The target is a pyridoxamine 5'-phosphate oxidase N-terminal domain-containing protein from Actinomycetes.

Target sequence: MSGELGTKNLEKLQGTHLDDEAQEELLTTQTECSFVFSTADGWPTGVIMSFIWVDGRFWLTAVEGRRHVKAADRDERVTVIVSSAGALPGRRMVAVRGRVVVHRDRETLDWFLHEFTHRLQPEGPDQWRALLDSPHRVVFEVVPEAKPTSHDQRKIPGNGRGLDTEPARPHKVV

Starting minibinder: MEIYPLRDVFEVLKLISQDDLKEIINKLDEMLLEDDDKIKVVSKGDFDVILDDEENSYYVIKKS

Structure prediction before any mutation:
């Protein structure tokens, strides 16, 4: 009956990607990511950024002068990593290689600031927008370039490590 | 001494007015453009507001 452990493990590993629905759930539920970029001397590095997932693209914001803005202007190649930690139970992740477009025009900023604040701070979007809409604000659009890498640990035997991960506490709807 | 990350915006706004906070954040952002130092600090009254470009974070520190 059982006893083909190696065969079972291989089958589980082959099927451990996020289904399309599960990937969409993760990208629409989680609000923070690792934004991975290259330093000027070529080292991989990253920062934690808030994001929204709209029409198959990541949208984020930053301010001129920040090191990740300088990096995006230097080399558009980035990776966005989104995990379930703090937002969804079970260990899940997706990593998306893409190219960042840095928007500085008022039209894109106005659209983004509305969407970002209403999605991420629905209890007070206008107060947050007033703080974000600053003289040097820029908007990142990350355009996915390749098939995402993903992992859903809930599909692996012994899925006890990711069974009960509570949502992030700072982002509460009251 | 109490430390508040700015993403807790409504908690921060209990301590410092929105007009003051906006002015301070804009000043911190301008200071970032002036030199390559990764840590910028603006003080007002009992508060320090800190921009940490390495952590991609703003903090509000209430002093005693």

All structures and all effects of mutation described here are inferred from computational prediction, not measured.

Predicted affinity after Arg7→Ala and Leu21→Lys stands below that of the starting design, which remains the parent sequence. The binder's loop residue Arg7 only grazes target Glu32, while Leu21, in helix 2, rests against target Leu131. The candidate cannot be placed reliably on the target. A charged lysine plausibly suits that nonpolar contact poorly, but either mutation could be responsible.

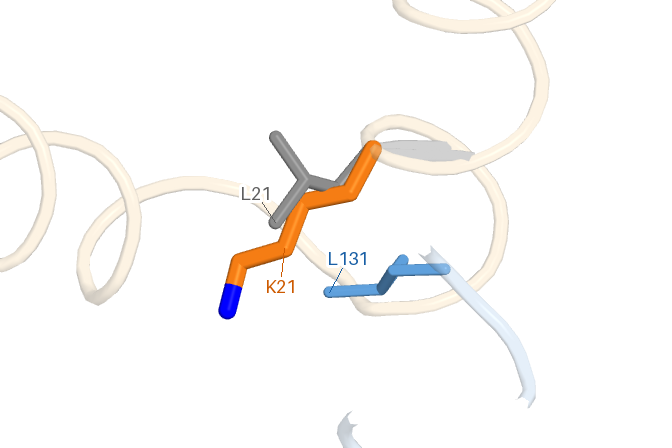
Leu21→Lys beside target Leu131, with the old side chain in gray, the new one in orange and the target's residues in blue. Each close-up shows one of several predicted models, with close polar atoms joined by dashes; only those that persist from model to model count as bonds in the text.

The Asp8→Met, Glu54→Asp variant is expected to bind on par with the parent sequence, and is not kept. Both positions lie in binder loops, and neither residue at 8 holds a lasting contact. Glu54 hydrogen-bonds through its backbone to target Arg67, whereas the shorter aspartate forms a salt bridge with it, apparently an even exchange.

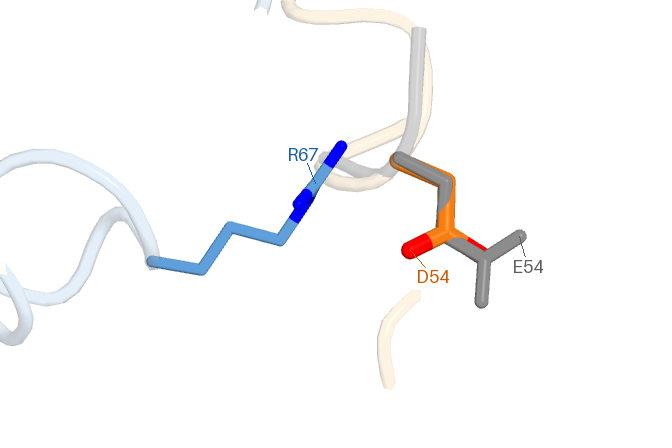
Glu54→Asp beside target Arg67.

It seems from the prediction that Asp8→Tyr and Asp52→Glu, placed in the parent sequence, are unfavorable to binding. Beforehand, binder Asp8 has no regular partner and Asp52, in strand 3, only brushes target Arg66. The candidate yields no dependable complex and is dropped; such sparse contacts do not explain the loss.

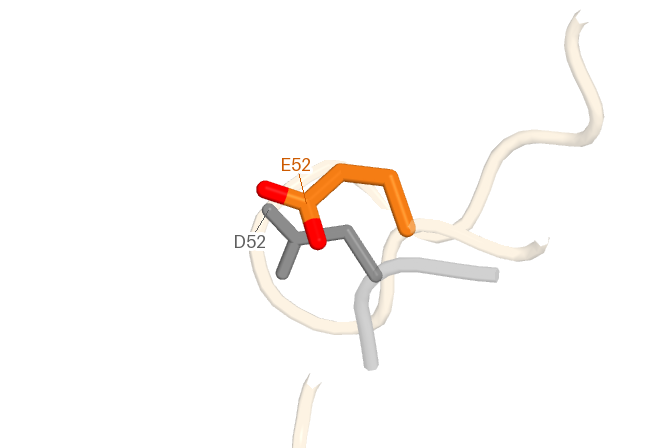
Asp52→Glu, with no target residue near enough to be drawn.

Introduce Leu21→Val and Asp53→Glu and what you get is a steep decline in predicted binding. In the parent sequence, Leu21 meets target Leu131, and loop residue Asp53 forms a salt bridge with target Arg66 and a hydrogen bond to the backbone of target Arg67. Both mutations preserve chemical character but alter reach. With the candidate's placement uncertain, their effects cannot be separated here.

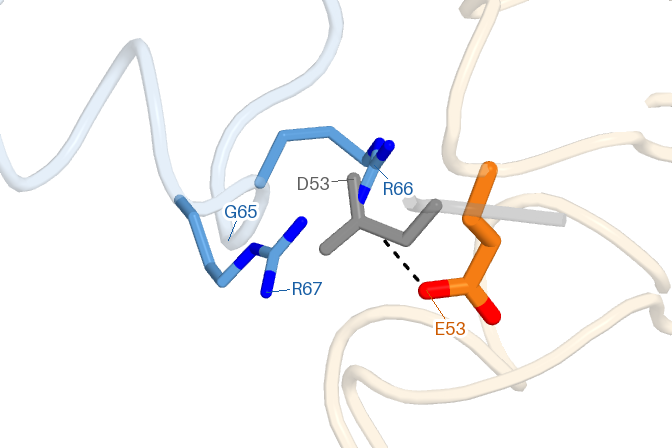
Asp53→Glu with target Gly65, Arg66 and Arg67.

Computed affinity after Asp29→Arg and Asn56→Leu stands far below that of the parent sequence. Binder Asp29, in helix 2, lies against target Val63. Loop residue Asn56 touches the target's Val47 and hydrogen-bonds to its Ile48 backbone and to its Arg66. No credible binding mode emerges. A leucine side chain cannot make those bonds, and an added arginine may be unwelcome near the target's basic residues.

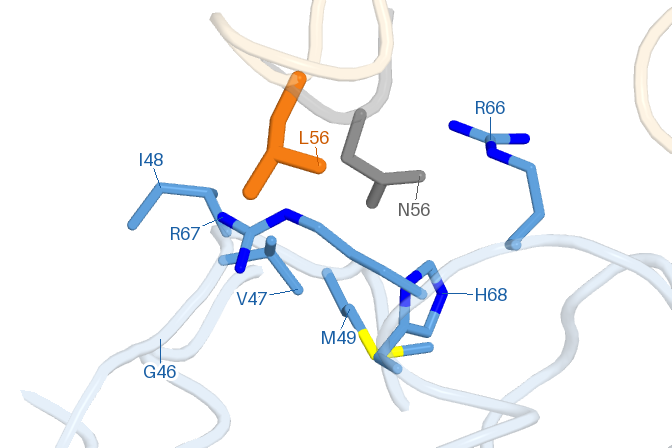
Asn56→Leu, laid onto the parent's pose, with target Val47, Ile48, Met49, Arg66 and His68.

The Gln18→Ile, Asp53→Glu variant is predicted to bind about as well as the parent sequence, which stays. In helix 2, Ile18 trades a hydrogen bond to the backbone of target Gln127 for packing against that residue, and binder Val9 gains contact with target Trp128. Glu53 retains the aspartate's salt bridge and hydrogen bond. Its tolerance here points to Leu21→Val as the likelier cause of the earlier steep loss.

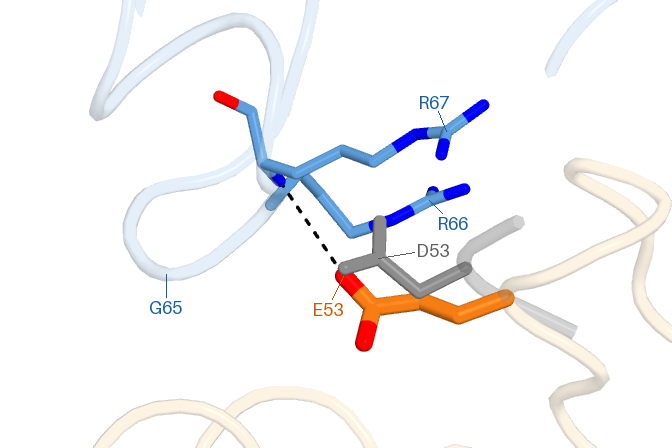
Asp53→Glu beside the target's Gly65, Arg66 and Arg67.

Placed in the parent sequence, Leu32→Ser and Asp53→Trp seem inconsequential for modelled binding, and are not retained. Serine largely gives up the packing of Leu32, in helix 2, against target Gly65 and Arg66. Tryptophan leans on target Arg67 but forfeits the salt bridge to target Arg66, which instead pairs with binder Asp29 and hydrogen-bonds to binder Tyr58, perhaps in compensation.

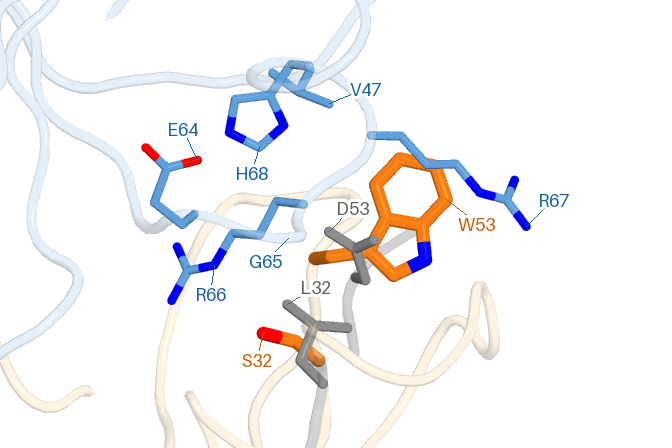
Asp53→Trp and Leu32→Ser with target Val47 and the stretch from Glu64 to His68.

Introduce Leu32→Val and Asn56→Glu and the result is an improvement in predicted binding, making this candidate the parent sequence. Val32 preserves the packing on target Gly65 and Arg66. Glu56 forms salt bridges with target Arg66 and Arg137, lies against target Met49 and Ala62, and hydrogen-bonds to target His68 and the backbones of Ile48 and Val63. A carboxylate suits this basic, donor-rich site and probably drives the gain, though it is not tested alone. Elsewhere, binder Leu6 and Arg7 gain contacts, while Gln18 and Lys22 lose hydrogen bonds.

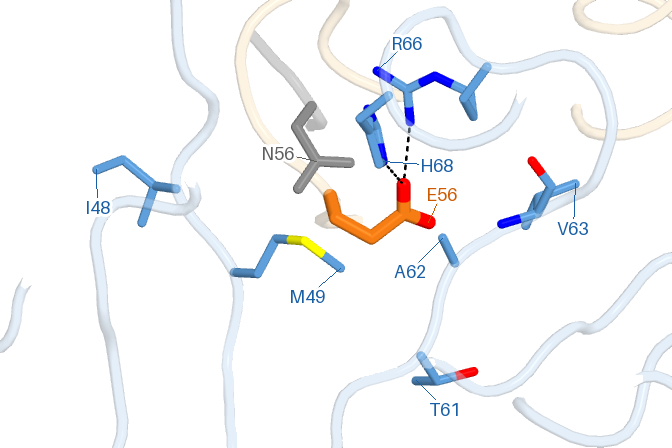
Asn56→Glu among target Ile48, Met49, Ala62, Val63, Arg66 and His68.

Modelled affinity after Leu6→Arg and Glu56→Phe stands far below that of the parent sequence. In its loop, binder Leu6 sits against target Trp128 and Leu131, whereas arginine finds no stable partner. Phe56 touches target Val47 and His68 but loses the glutamate's polar network, and the binder shifts. Putting charge at a nonpolar site and removing it from a basic one may both be costly.

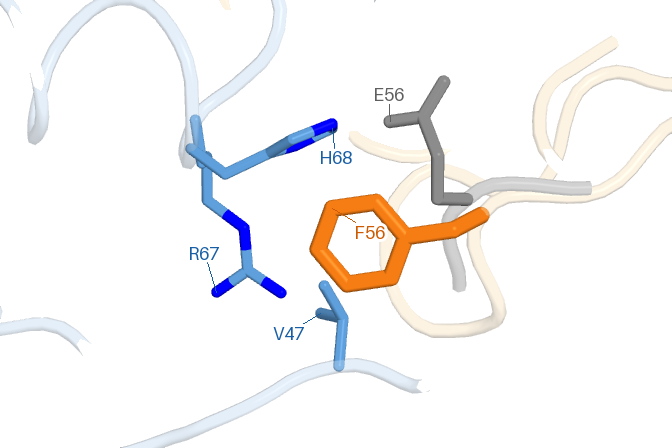
Glu56→Phe, with the old binder laid onto the new pose, near target Val47, Arg67 and His68.

The Pro5→Ile, Tyr59→Asn variant is expected to show weaker binding than the parent sequence. These binder positions, in strands 1 and 4, make no persistent target contact before or after. Other contacts rearrange, with binder Arg7 no longer lying against target Leu120, so the effect may be indirect, through the binder's own shape.

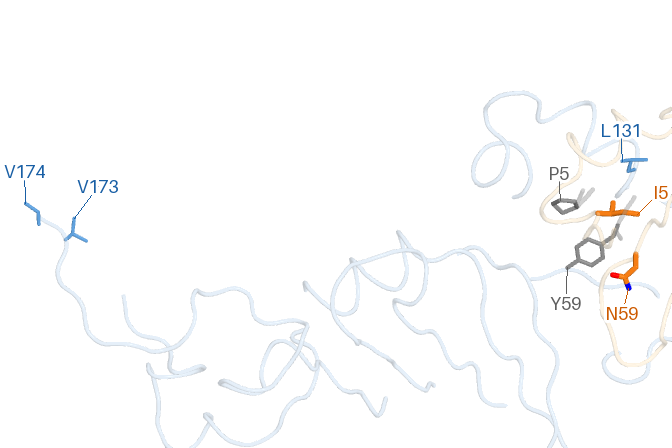
Pro5→Ile and Tyr59→Asn with target Leu131, Val173 and Val174.

It seems that Lys38→Gly and Glu55→Pro are favorable to predicted binding, and both enter the parent sequence. Loop position 38 has no steady partner either way. Pro55, also in a loop, keeps the contact with target Ile48 and adds target Val174, although the backbone hydrogen bond to target Arg66 is gone. Binder Asp53 gains a salt bridge to that arginine, while Glu56 loses its bond to target Val63. Proline may stiffen the loop usefully, but glycine could contribute too.

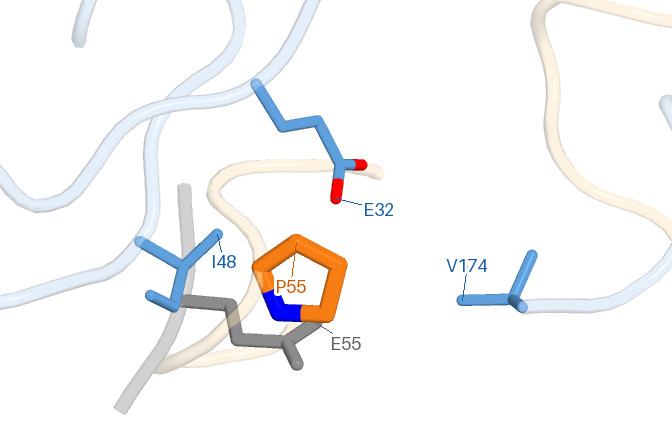
Glu55→Pro with target Glu32, Ile48 and Val174.

Introduce Pro5→Ala and Phe10→Ser and computed binding declines. In the current parent sequence, Pro5 touches target Val174, and Phe10, in helix 1, spreads across target Glu123, Gly124 and Gln127. Neither smaller replacement maintains contact. Losing the broad aromatic face is a plausible cause, though inseparable from losing the proline.

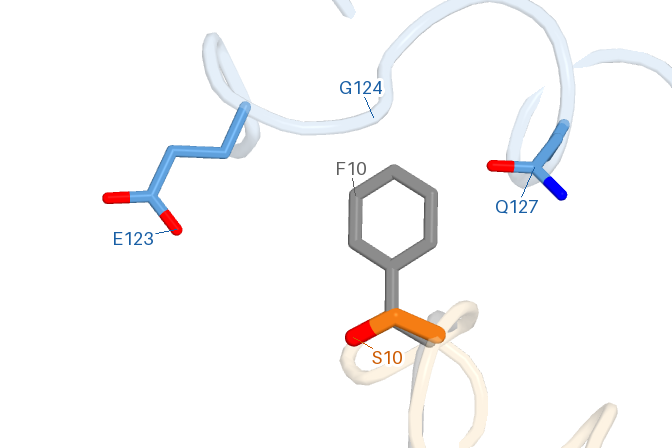
Phe10→Ser beside target Glu123, Gly124 and Gln127.

Predicted affinity after Val9→Gln and Gln18→Ile falls far below that of the parent sequence. Binder Val9, in helix 1, nestles against target Gln127 and Trp128, while Gln18 now only skims target Ala130 and Leu131. The new complex is too uncertain to read. Because Ile18 is tolerated in an earlier background, suspicion falls on the longer, polar glutamine beside the target's tryptophan.

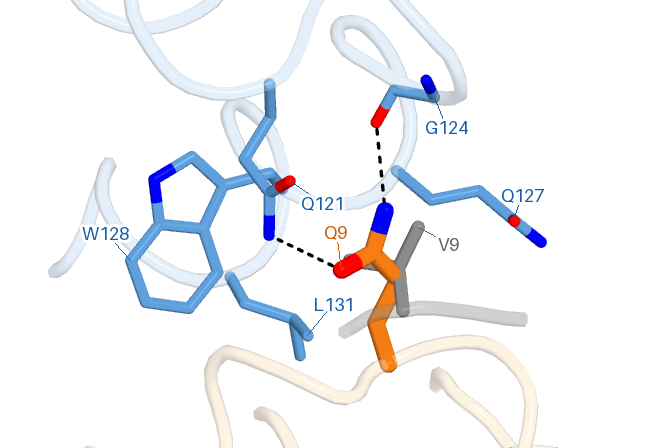
Val9→Gln with target Gln121, Gly124, Gln127, Trp128 and Leu131.

The Lys22→Ala, Asp36→Glu variant will, by prediction, bind more weakly than the parent sequence. Trimming Lys22 in helix 2 removes its packing against target Ala130. In the following loop, Glu36 keeps the aspartate's salt bridges to target Arg67 and Lys70 and adds a backbone hydrogen bond to target Arg66. The visible loss is thus at position 22, although the longer acid may carry its own cost.

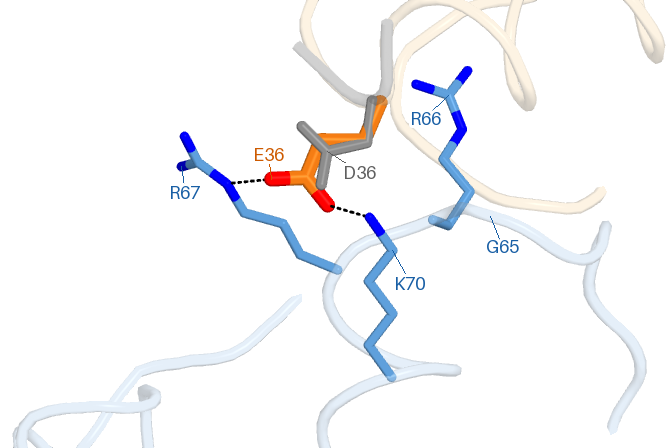
Asp36→Glu with target Gly65, Arg66, Arg67 and Lys70.

When placed in the parent sequence, Gln18→Glu and Phe47→Tyr appear favorable to computed binding, and both are carried forward. Glu18, like glutamine, scarcely reaches target Ala130 and Leu131, and position 47, in strand 3, has no consistent target contact. Binder Glu56 recovers its hydrogen bond to the backbone of target Val63, but the mutated residues' own contacts do not explain the gain.

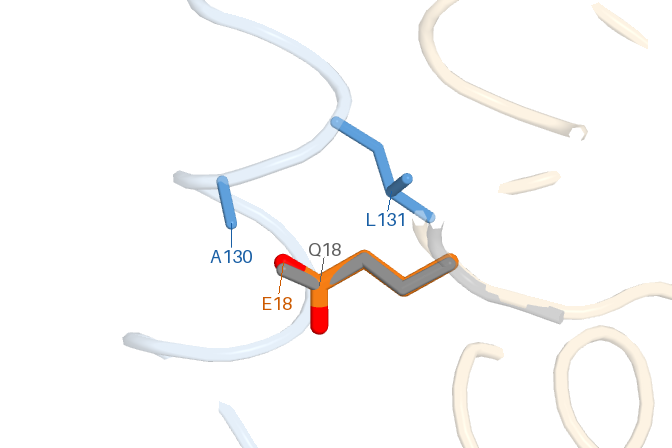
Gln18→Glu near target Ala130 and Leu131.

Introduce Glu18→Ser and Tyr58→Asn and what follows is a large drop in predicted binding. Both original residues touch the target only lightly, with Tyr58, in strand 4, bordering target Val63, Ser134 and Arg137. The candidate has no trustworthy bound arrangement. The tyrosine may support the binder's fold or the interface rim, but its share of the loss is unknown.

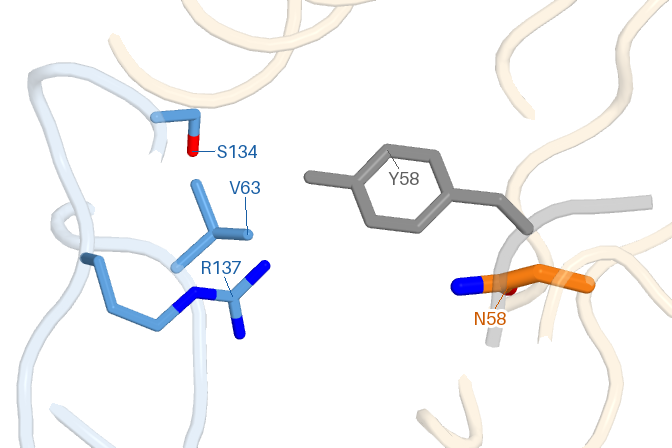
Tyr58→Asn, laid onto the parent's pose, near target Val63, Ser134 and Arg137.

Expected affinity after Leu13→Val and Tyr58→Trp stands far below that of the parent sequence. Binder Leu13, in helix 1, rests on target Gln127, and valine may fall short of it, though again no reliable complex is available. Both a smaller and a larger residue at 58 accompany large losses, hinting at a specific fit for tyrosine, but neither is tested alone.

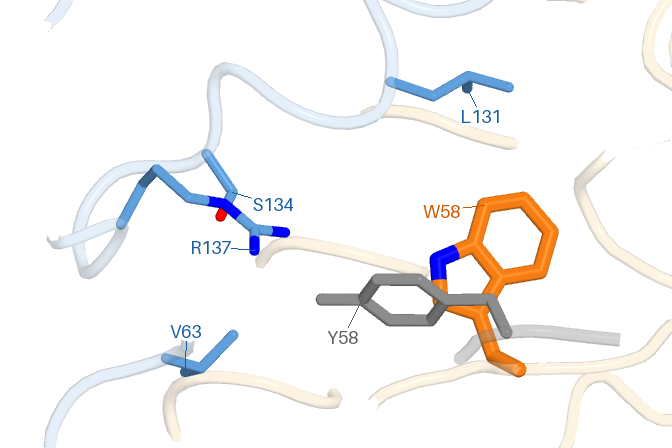
Tyr58→Trp near target Val63, Leu131, Ser134 and Arg137.

The Asp36→Gln, Asp52→Trp variant is modelled to show weaker binding than the parent sequence. Neutral Gln36 hydrogen-bonds to target Lys70 but gives up the salt bridges with it and with target Arg67. Trp52 retains the aspartate's backbone hydrogen bond to target Arg66. Reduced negative charge beside this basic patch is the simplest reading.

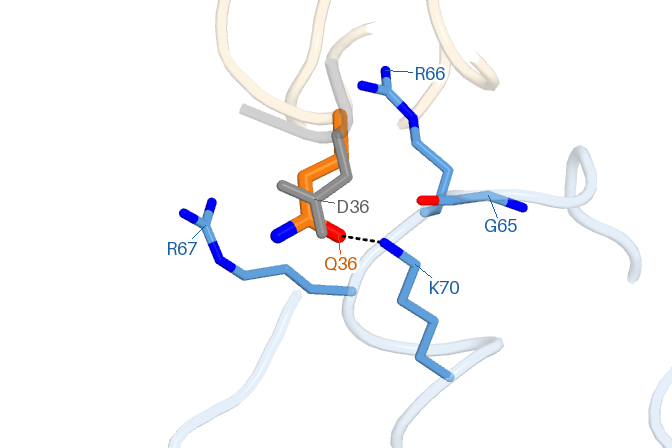
Asp36→Gln with target Gly65, Arg66, Arg67 and Lys70.

It seems that Arg7→Ile and Leu33→Ala, placed in the parent sequence, are unfavorable to predicted binding. Ile7 still lies against target Leu120 and Trp128 but cannot supply arginine's hydrogen bond to the Leu120 backbone. In helix 2, Ala33 hardly reaches target Glu64 and His136, which leucine covers, and neighboring Val32 loses contact with target Gly65. Either mutation could account for the decline.

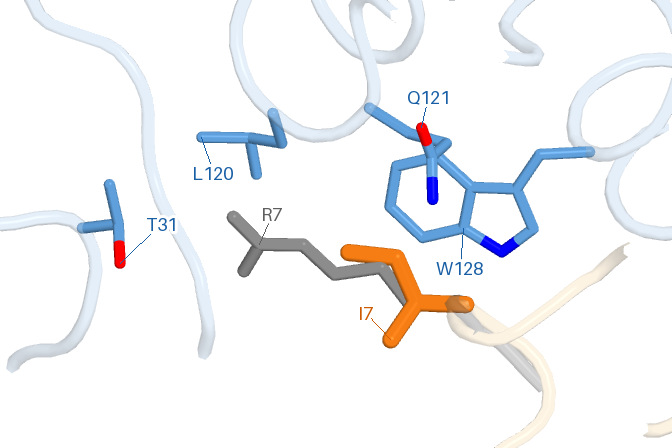
Arg7→Ile with target Thr31, Leu120, Gln121 and Trp128.

The best design carries Gln18→Glu, Leu32→Val, Lys38→Gly, Phe47→Tyr, Glu55→Pro and Asn56→Glu, and is predicted to bind far better than the start, with a confidently modelled interface.

Final sequence: MEIYPLRDVFEVLKLISEDDLKEIINKLDEMVLEDDDGIKVVSKGDYDVILDDEPESYYVIKKS

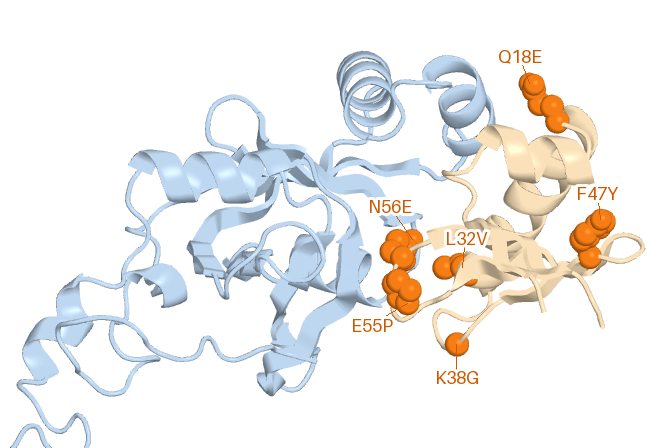
The whole final complex, with the target in pale blue, the binder in pale orange and the side chains that differ from the start as orange spheres.

The predictions favor a binder that meets the target's basic patch with acidic loops: Glu56 against target Arg66, Asp36 against target Arg67 and Lys70, and Asp37 against target Arg67. Beside these, Pro55 fits against target Ile48, while binder positions 53 and 54 appear more tolerant of change.

They also favor nonpolar side chains along the target helix bearing Gln127, Trp128 and Leu131, supplied by binder Leu6, Val9, Phe10, Leu13, Leu21 and Ile25. Binder Arg7 adds a hydrogen bond to the target's backbone, and Lys22, Val32 and Leu33 extend the packing. Since mutations come in pairs, individual assignments remain inferences. On that footing, the predictions argue against neutralizing positions 36 and 56, shrinking or adding polarity to the nonpolar residues facing that helix, trimming Lys22 or Leu33, and assuming that a lightly contacting residue such as Tyr58 is free to change.